The target is the regulatory protein RecX, from Bacteroidota.

Target sequence: MKTERAYSIEEAKRKLEGYCAYQDRCHKEVVAKLREMRMIPEAIDQIVVHLIQENFLNEERFAQSFARGKFSIKKWGRNRIVSELKQRNISKYNIATALKEIDPEDYLKTLDALAEKRLAQITERNPQKRKKKLADYLLYRGWESHLVYEKLKELVP

Starting binder: MTYEALMRRYSRAHRRAEALLRRAPGVDARFFKESFEAFLDKVDANPEEVRALVRDYASRLERHEKILARLERELQ

Predicted starting complex, target first:
């Protein structure tokens, strides 16, 4: 919030190169950062073109990295990964490519482990209420309902 | 790429950044240190996920190496 002087286009390019190198960014994020830096639309366009041409900004790479990280670290299911990528204006084609980064067997094994770990943390004793708490948790994290309810039948008879 | 290979690449990038700072103290190399520290912290917190982390941070390091190369050219 404390103001610096306005950035020149070259200063903004260098700033954004670092911003994109620190972690993968999507187009929406880059534009938002440049607007925060008070860059005018024409300058934003010029800088975005530069970042794309120099491969600092790549939406396919962003989507793939996002899917891998959210699945492997945060244990998100596909529905939440897709929803979050859509909010970032990622194309349906890049979303499809990103989901291919998640191995189908790893996906199911992760759901199994996550459900078992979460169930052990639920103190509720009523079986119906336990099922609901587990279902809500898994669905919120984006796991598909058919997989969630199949797992519930297995773990909470 | 293995964790050890990535560590060697980060070490080389770090030495390059330090050499740049000695020649041009005003160069902002802070993001190199922050990225490396973030990687180490994430591996420590998530040891089972090291392959995914190495993959992600190798991609980030490639972009950092591009910035370092530009700065080195500018100081020649």
């Amino acid at each position: 919030m404390k103001t610096e002087r306005a950035y020149s286009i070259e200063e903004a390019k260098r700033k954004l190169e670092g911003y994109c190198a620190y972690q993968d960014r999507c187009h929406k994020e880059v534009v938002a950062k440049l607007r925060e830096m008070r860059m005018i639309p024409e300058a934003i366009d010029q800088i975005v073109v530069h970042l794309i041409q120099e491969n600092f900004l790549n939406e396919e790479r962003f989507a793939q990295s996002f899917a891998r990280g959210k699945f492997s670290i945060k244990k998100w299911g596909r529905n939440r990964i897709v929803s979050e990528l859509k909010q970032r204006n990622i194309s349906k084609y890049n979303i499809a490519t990103a989901l291919k980064e998640i191995d189908p067997e790893d996906y199911l094994k992760t759901l199994d482990a996550l459900a078992e770990k979460r169930l052990a943390q639920i103190t509720e004793r009523n079986p119906q209420k336990r099922k609901k708490k587990l279902a809500d948790y898994l669905l919120y994290r984006g796991w598909e309902s058919h997989l969630v309810y199949e797992k519930l039948k297995e773990l909470v008879p | 790429m293995t964790y050890e290979a990535l560590m060697r690449r980060y070490s080389r990038a770090h030495r390059r950044a330090e050499a740049l700072l000695r020649r041009a103290p005003g160069v902002d190399a802070r993001f190199f240190k922050e990225s490396f520290e973030a990687f180490l912290d994430k591996v420590d917190a998530n040891p089972e996920e090291v392959r995914a982390l190495v993959r992600d941070y190798a991609s980030r390091l490639e972009r950092h190496e591009k910035i370092l190369a530009r700065l080195e050219r500018e100081l020649q």

Every structure and binding outcome here comes from a model, and none has been measured.

Problem: Does the R70A variant retain, exceed or fall short of the starting design's predicted binding?

Solution: It falls far short. The binder's Arg70, on helix 4, forms a salt bridge with the target's Glu17 and rests against its Arg14, despite their shared charge. Alanine has neither the reach nor the charge for this, which may be why the model cannot place the variant reliably.

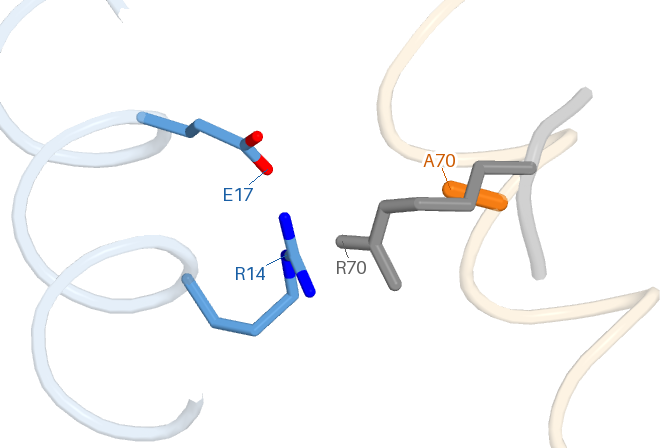
R70A beside the target's Arg14 and Glu17, with the old side chain gray, the new one orange and target residues blue. Only one of the repeated predictions is pictured each time, with dashes for its possible hydrogen bonds; only those that persist from model to model count as bonds in the text.

Problem: How is the R60W variant predicted to bind compared with the starting design?

Solution: Much more weakly, with no dependable pose. Arg60, also on binder helix 4, hydrogen-bonds to the backbone of the target's Tyr22 and lies against its Gln23. A rigid tryptophan ring probably cannot mimic that long, flexible side chain.

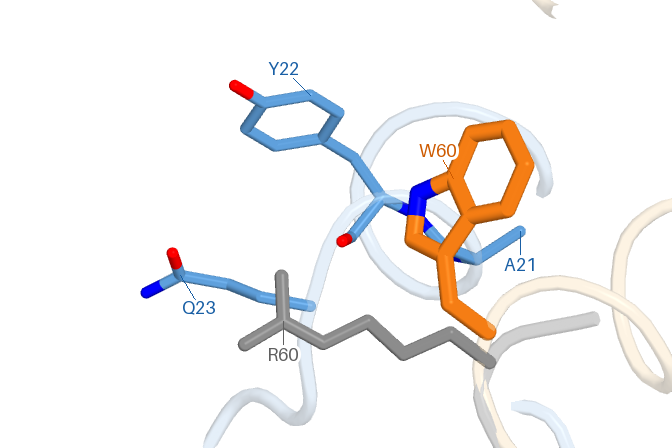
R60W laid onto the earlier design's pose, with the target's Ala21, Tyr22 and Gln23.

Problem: Does R70S improve or worsen predicted binding?

Solution: It worsens it sharply, leaving the binder's placement uncertain. Serine is polar, but it is uncharged and likely too short to replace arginine's link to the target's Glu17.

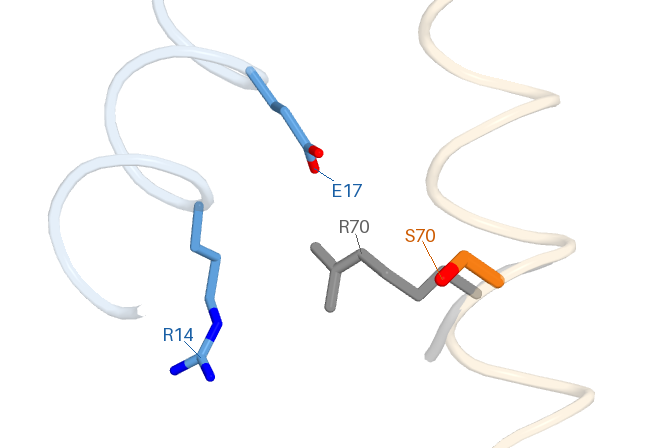
R70S with the target's Arg14 and Glu17.

Problem: Is predicted binding increased, decreased or unchanged by R60Q?

Solution: Greatly decreased, and the model settles on no convincing complex. Glutamine can donate hydrogen bonds, so polarity alone seems insufficient beside the target's Tyr22 and Gln23.

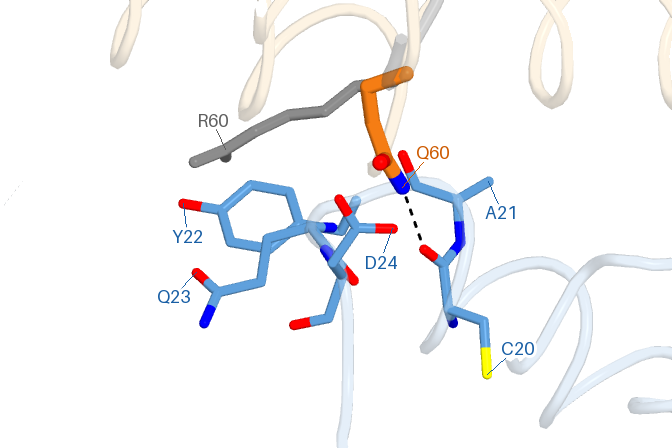
R60Q with the target's Cys20 through Asp24.

Problem: Does S59K retain, exceed or fall short of the starting design's predicted binding?

Solution: It falls well short, without a trustworthy pose. Ser59, on binder helix 4, only grazes the target's Asp24 and Arg61. Lysine may crowd this spot or be repelled by that arginine.

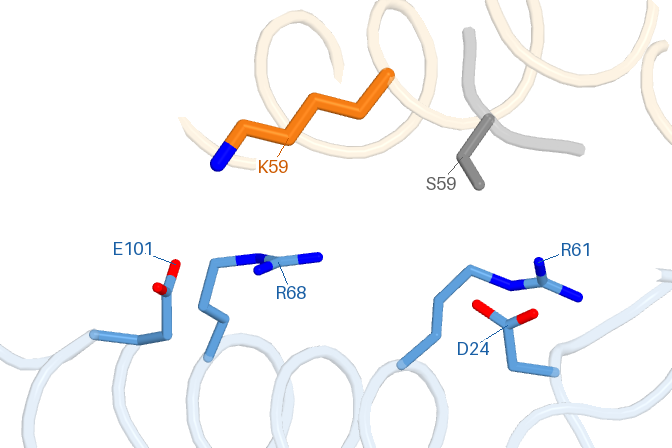
S59K with the target's Asp24, Arg61, Arg68 and Glu101.

Problem: How is the E37R variant predicted to bind compared with the starting design?

Solution: More tightly, so the swap is kept. Neither side chain at position 37, on binder helix 2, makes lasting contact with the target. Elsewhere, the binder's Arg63 loses its hydrogen bond to the backbone of the target's Cys20. The contacts do not explain the gain.

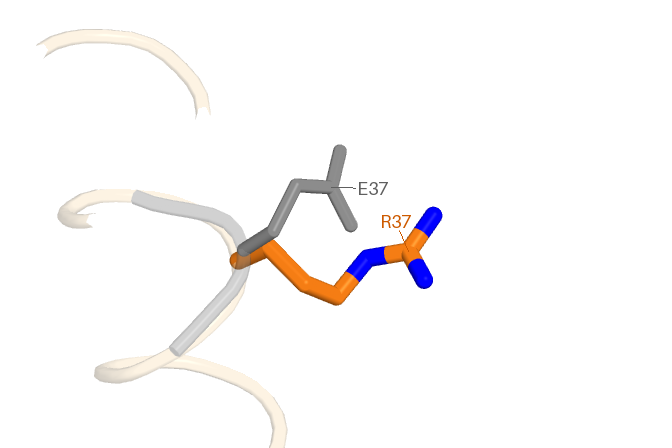
E37R, with no target residue close enough to draw.

Problem: Does A13L improve or worsen predicted binding relative to the best design so far, which carries E37R?

Solution: Neither; it looks about neutral, and alanine stays. Position 13, on binder helix 1, does not engage the target before or after, so leucine's extra hydrophobic surface presumably finds no partner there.

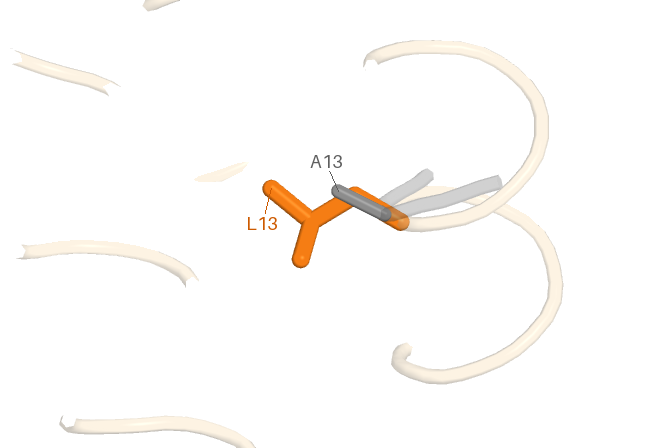
A13L, with no target residue within drawing range.

Problem: Is predicted binding increased, decreased or unchanged by E49D?

Solution: Essentially unchanged, so the swap is dropped. Glu49, on binder helix 3, touches the target's Ser72 and Ile73 and forms a salt bridge with its Lys75. The shorter aspartate keeps only Ser72, adding a hydrogen bond to it, while the binder's Arg63 regains its bond to the target's Cys20. The salt bridge appears dispensable.

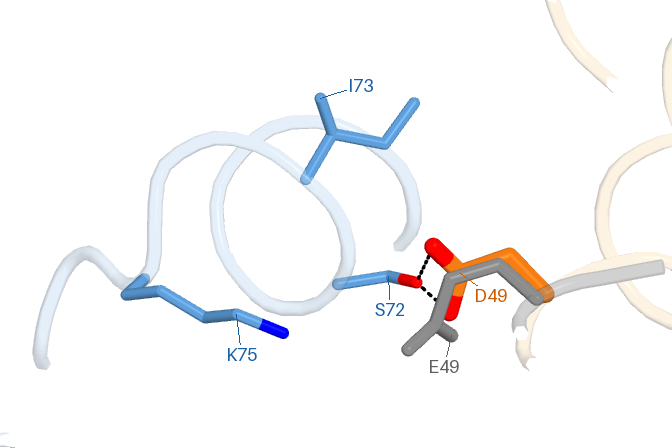
E49D with the target's Ser72, Ile73 and Lys75.

Problem: Does R8E retain, exceed or fall short of the predicted binding of the best design so far?

Solution: It exceeds it, and R8E joins E37R. Position 8, on binder helix 1, has no persistent target contact with either charge. Glutamate might ease repulsion within this arginine-rich helix, but the interface itself offers no explanation.

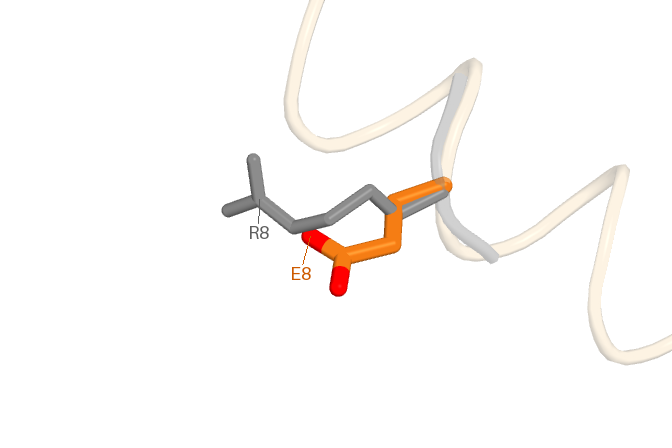
R8E, with no target residue near enough to show.

Problem: How is the R70E variant predicted to bind compared with the best design so far, R8E/E37R?

Solution: Far more weakly, and its pose is unresolved. Glutamate could in principle attract the target's Arg14, but it puts a negative charge where the binder paired with the target's Glu17. Together with the alanine and serine trials, this suggests a need for a long, positive side chain.

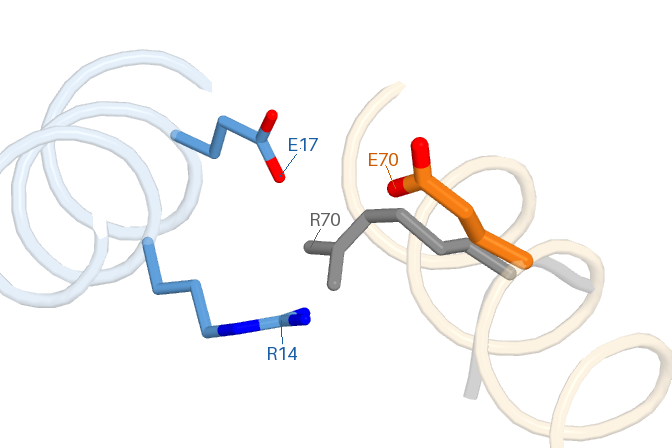
R70E laid onto the earlier design's pose, with the target's Arg14 and Glu17.

Problem: Does E74R improve or worsen predicted binding?

Solution: It worsens it greatly. Glu74, near the end of binder helix 4, just brushes the target's Arg14. The swap replaces a complementary charge with a like one close to that residue, so the electrostatics probably become less favorable.

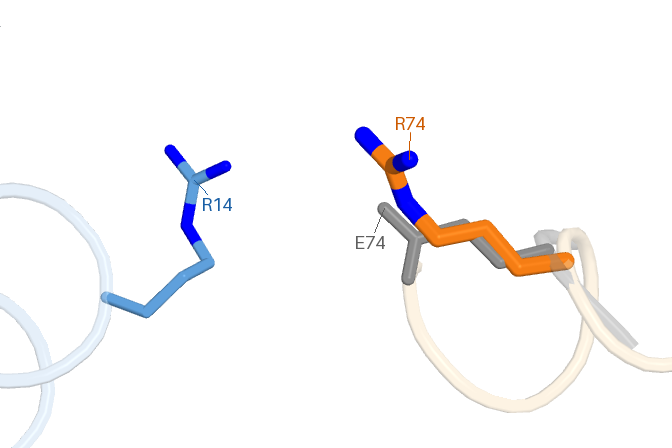
E74R with the target's Arg14.

Problem: Is predicted binding increased, decreased or unchanged by R60Q, now made in the R8E/E37R design?

Solution: Greatly decreased. This time there is a pose to inspect. Glutamine keeps the hydrogen bond to the backbone of the target's Tyr22 and leans on that residue, but leaves its Gln23. The binder's Phe31 and Glu49 also lose touch with the target's Gly18 and Ile73, respectively. The backbone bond alone is apparently not enough.

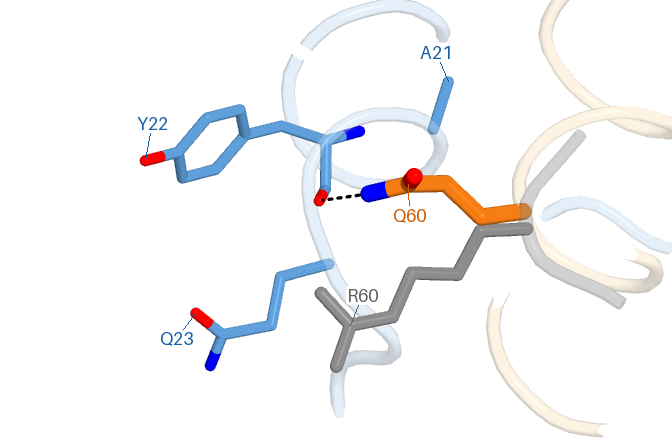
R60Q with the target's Ala21, Tyr22 and Gln23.

Problem: Does E74N retain, exceed or fall short of the predicted binding of the best design so far?

Solution: It falls far short. Asparagine gives up the light contact with the target's Arg14, and new contacts from the binder's Phe31 to the target's Tyr19 and Tyr22 do not compensate. Since a neutral residue fares badly too, losing glutamate's negative charge is a more plausible common cause than repulsion.

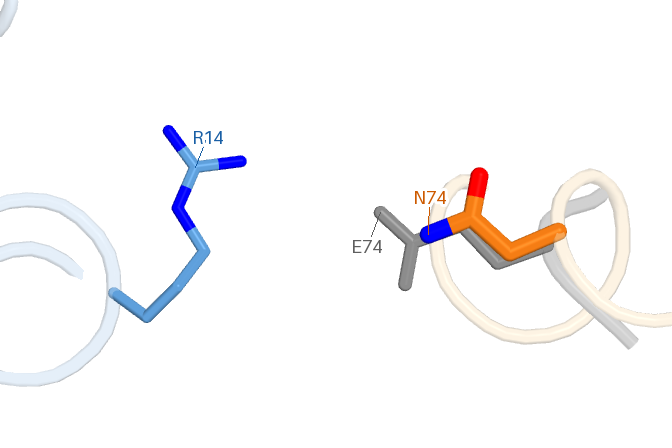
E74N with the target's Arg14.

Problem: How is the L20V variant predicted to bind compared with the best design so far?

Solution: Much more tightly, and the swap is carried forward. Neither leucine nor valine at this helix 1 position holds a target contact, yet the interface rearranges. The binder's Val27 now meets the target's Glu11, and the binder's Asp28 meets the target's Arg14, though it also nears the like-charged Glu17. The binder's Phe31, Asn46 and Glu49 release the target's Gly18, Ile73 and Ser72, respectively. The smaller valine may let helix 2 settle differently against the target.

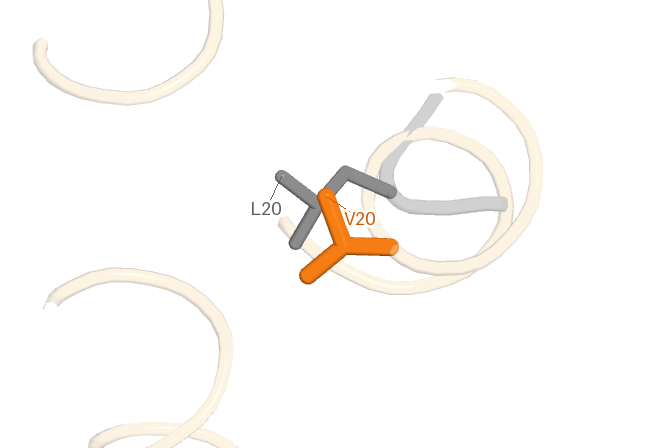
L20V, with no target residue close enough to draw.

Problem: Does F39R improve or worsen predicted binding relative to the best design so far, R8E/L20V/E37R?

Solution: It worsens it severely. Phe39, on binder helix 2, skims the target's Tyr22, whereas arginine keeps no stable contact. The pose shifts, and the binder's Val27 and Asp28 leave the target's Glu11 and Arg14. The binder gains a contact from Glu48 to the target's Asp106 and a hydrogen bond from Arg60 to the target's Tyr22 backbone. The aromatic ring may have been supporting the binder's own fold.

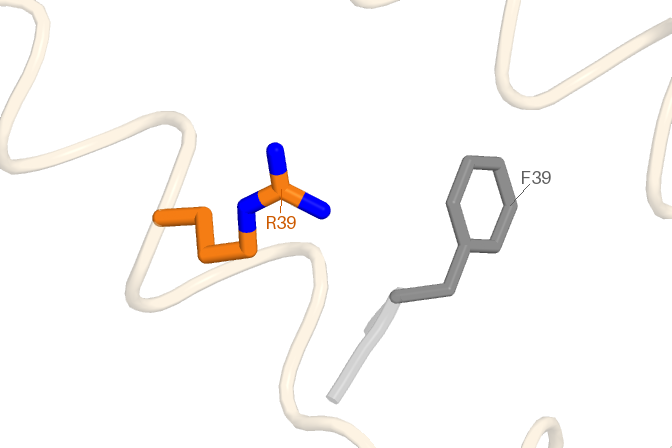
F39R, with the old binder laid onto the new pose and no target residue near enough to show.

Problem: Is predicted binding increased, decreased or unchanged by S59G?

Solution: About unchanged, so serine stays. Glycine loses a faint contact with the target's Arg61, and the binder's Arg63 loses the backbone hydrogen bond to the target's Cys20 that it has in the best design so far. Serine seems to contribute little, which suggests that lysine's problem was added bulk or charge.

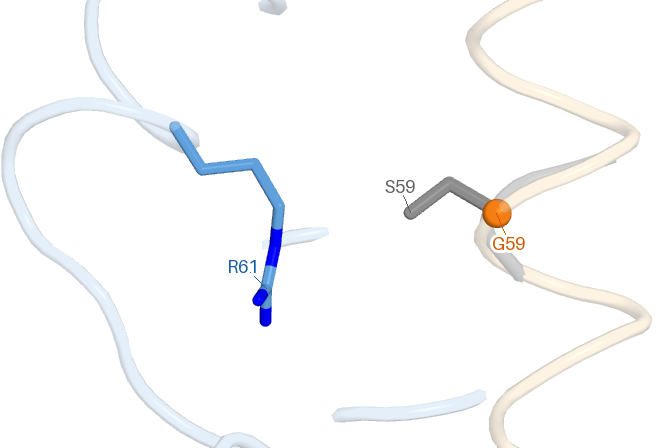
S59G with the target's Arg61.

Problem: Does R60K retain, exceed or fall short of the predicted binding of the best design so far?

Solution: It falls far short. In this design, the binder's Arg60 lies against the target's Tyr22 and Gln23. Lysine trades that packing for a hydrogen bond to the Tyr22 backbone, and the pose moves. The binder's His64 gains a bond to the backbone of the target's Ala21, but the binder's Val27 and Asp28 lose their contacts. Positive charge is apparently not sufficient, and the fit of arginine's flat guanidinium group may be what all the replacements lack.

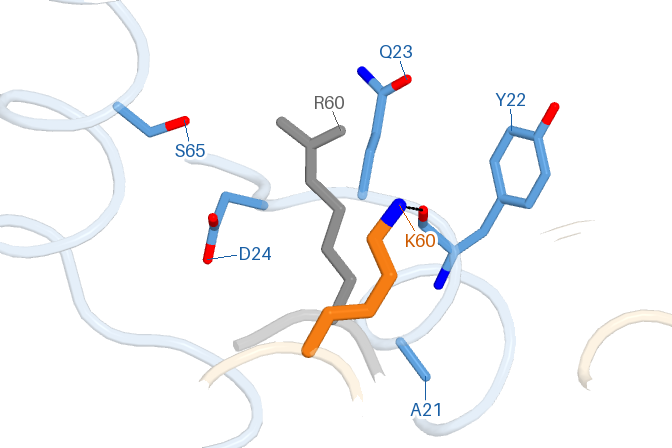
R60K with the target's Ala21, Tyr22, Gln23, Asp24 and Ser65.

Problem: How is the E49Y variant predicted to bind compared with the best design so far?

Solution: About equally well, and the swap is not adopted. Tyrosine rests on the target's Ile73, just as glutamate does in this design. As with aspartate, the position seems tolerant of changes in size and chemistry.

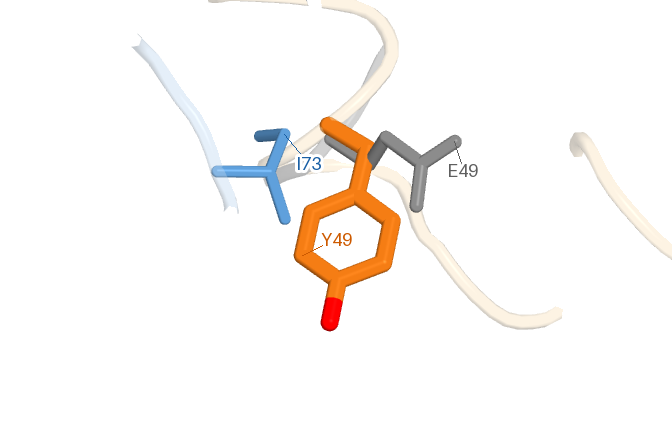
E49Y with the target's Ile73.

Problem: Does F39Y improve or worsen predicted binding?

Solution: Neither; it looks roughly neutral, and phenylalanine stays. Tyrosine keeps the glancing contact with the target's Tyr22, although the binder's Val27 slips off the target's Glu11. The contrast with arginine supports the idea that the aromatic ring matters here.

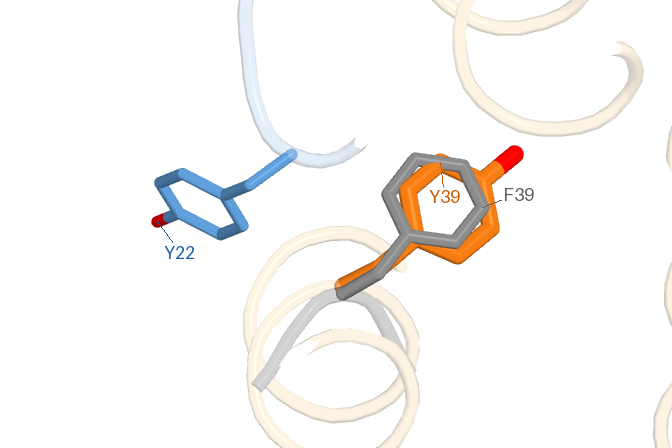
F39Y with the target's Tyr22.

The best design overall is R8E/L20V/E37R, with a confidently modelled interface and much better predicted binding than the start. None of its swapped residues makes a lasting target contact, so their effects are presumably indirect.

Final binder: MTYEALMERYSRAHRRAEAVLRRAPGVDARFFKESFRAFLDKVDANPEEVRALVRDYASRLERHEKILARLERELQ

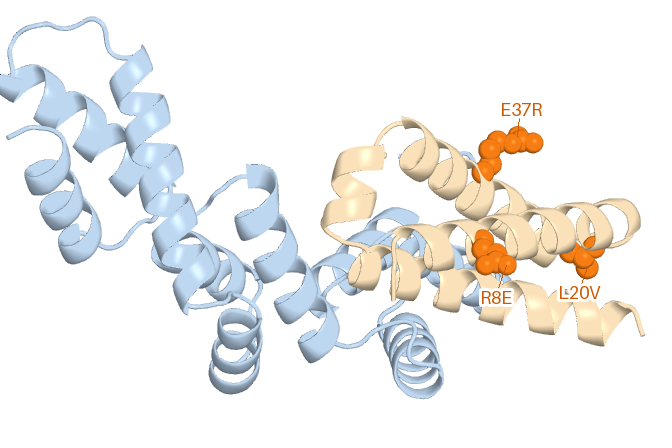
The final complex, with the target pale blue, the binder pale orange and side chains that differ from the start as orange spheres.

For this target, the predictions favor keeping the charged face of binder helix 4. They call for Arg60 against the target's Tyr22 and Gln23, Arg70 paired with the target's Glu17, and an acidic residue at binder position 74 near the target's Arg14. They also favor a small residue at binder position 59, an aromatic one at 39, valine at 20, glutamate at 8 and arginine at 37. Position 49 is flexible.

The rest of the modelled interface is untested by swaps. The binder's Asp56, Arg63 and Lys66 form salt bridges with the target's Arg68, Asp24 and Glu54, respectively. Hydrophobic packing comes from the binder's Phe31 against the target's Tyr7, Glu11, Arg14 and Lys15, from its Leu53 against the target's Arg68, Gly69 and Ile73, and from its Ile67 against the target's Glu17 and Phe56. Along helix 2, the binder's Val27 and Asp28 meet the target's Glu11 and Arg14, its Ser35 bonds to the target's Gly18 backbone, and its Ala38 and Lys42 flank the target's Tyr22.

The predictions argue against replacing the binder's Arg60, even with lysine, against removing the charge at 70 or 74, and against putting a long, positive side chain at 39 or 59.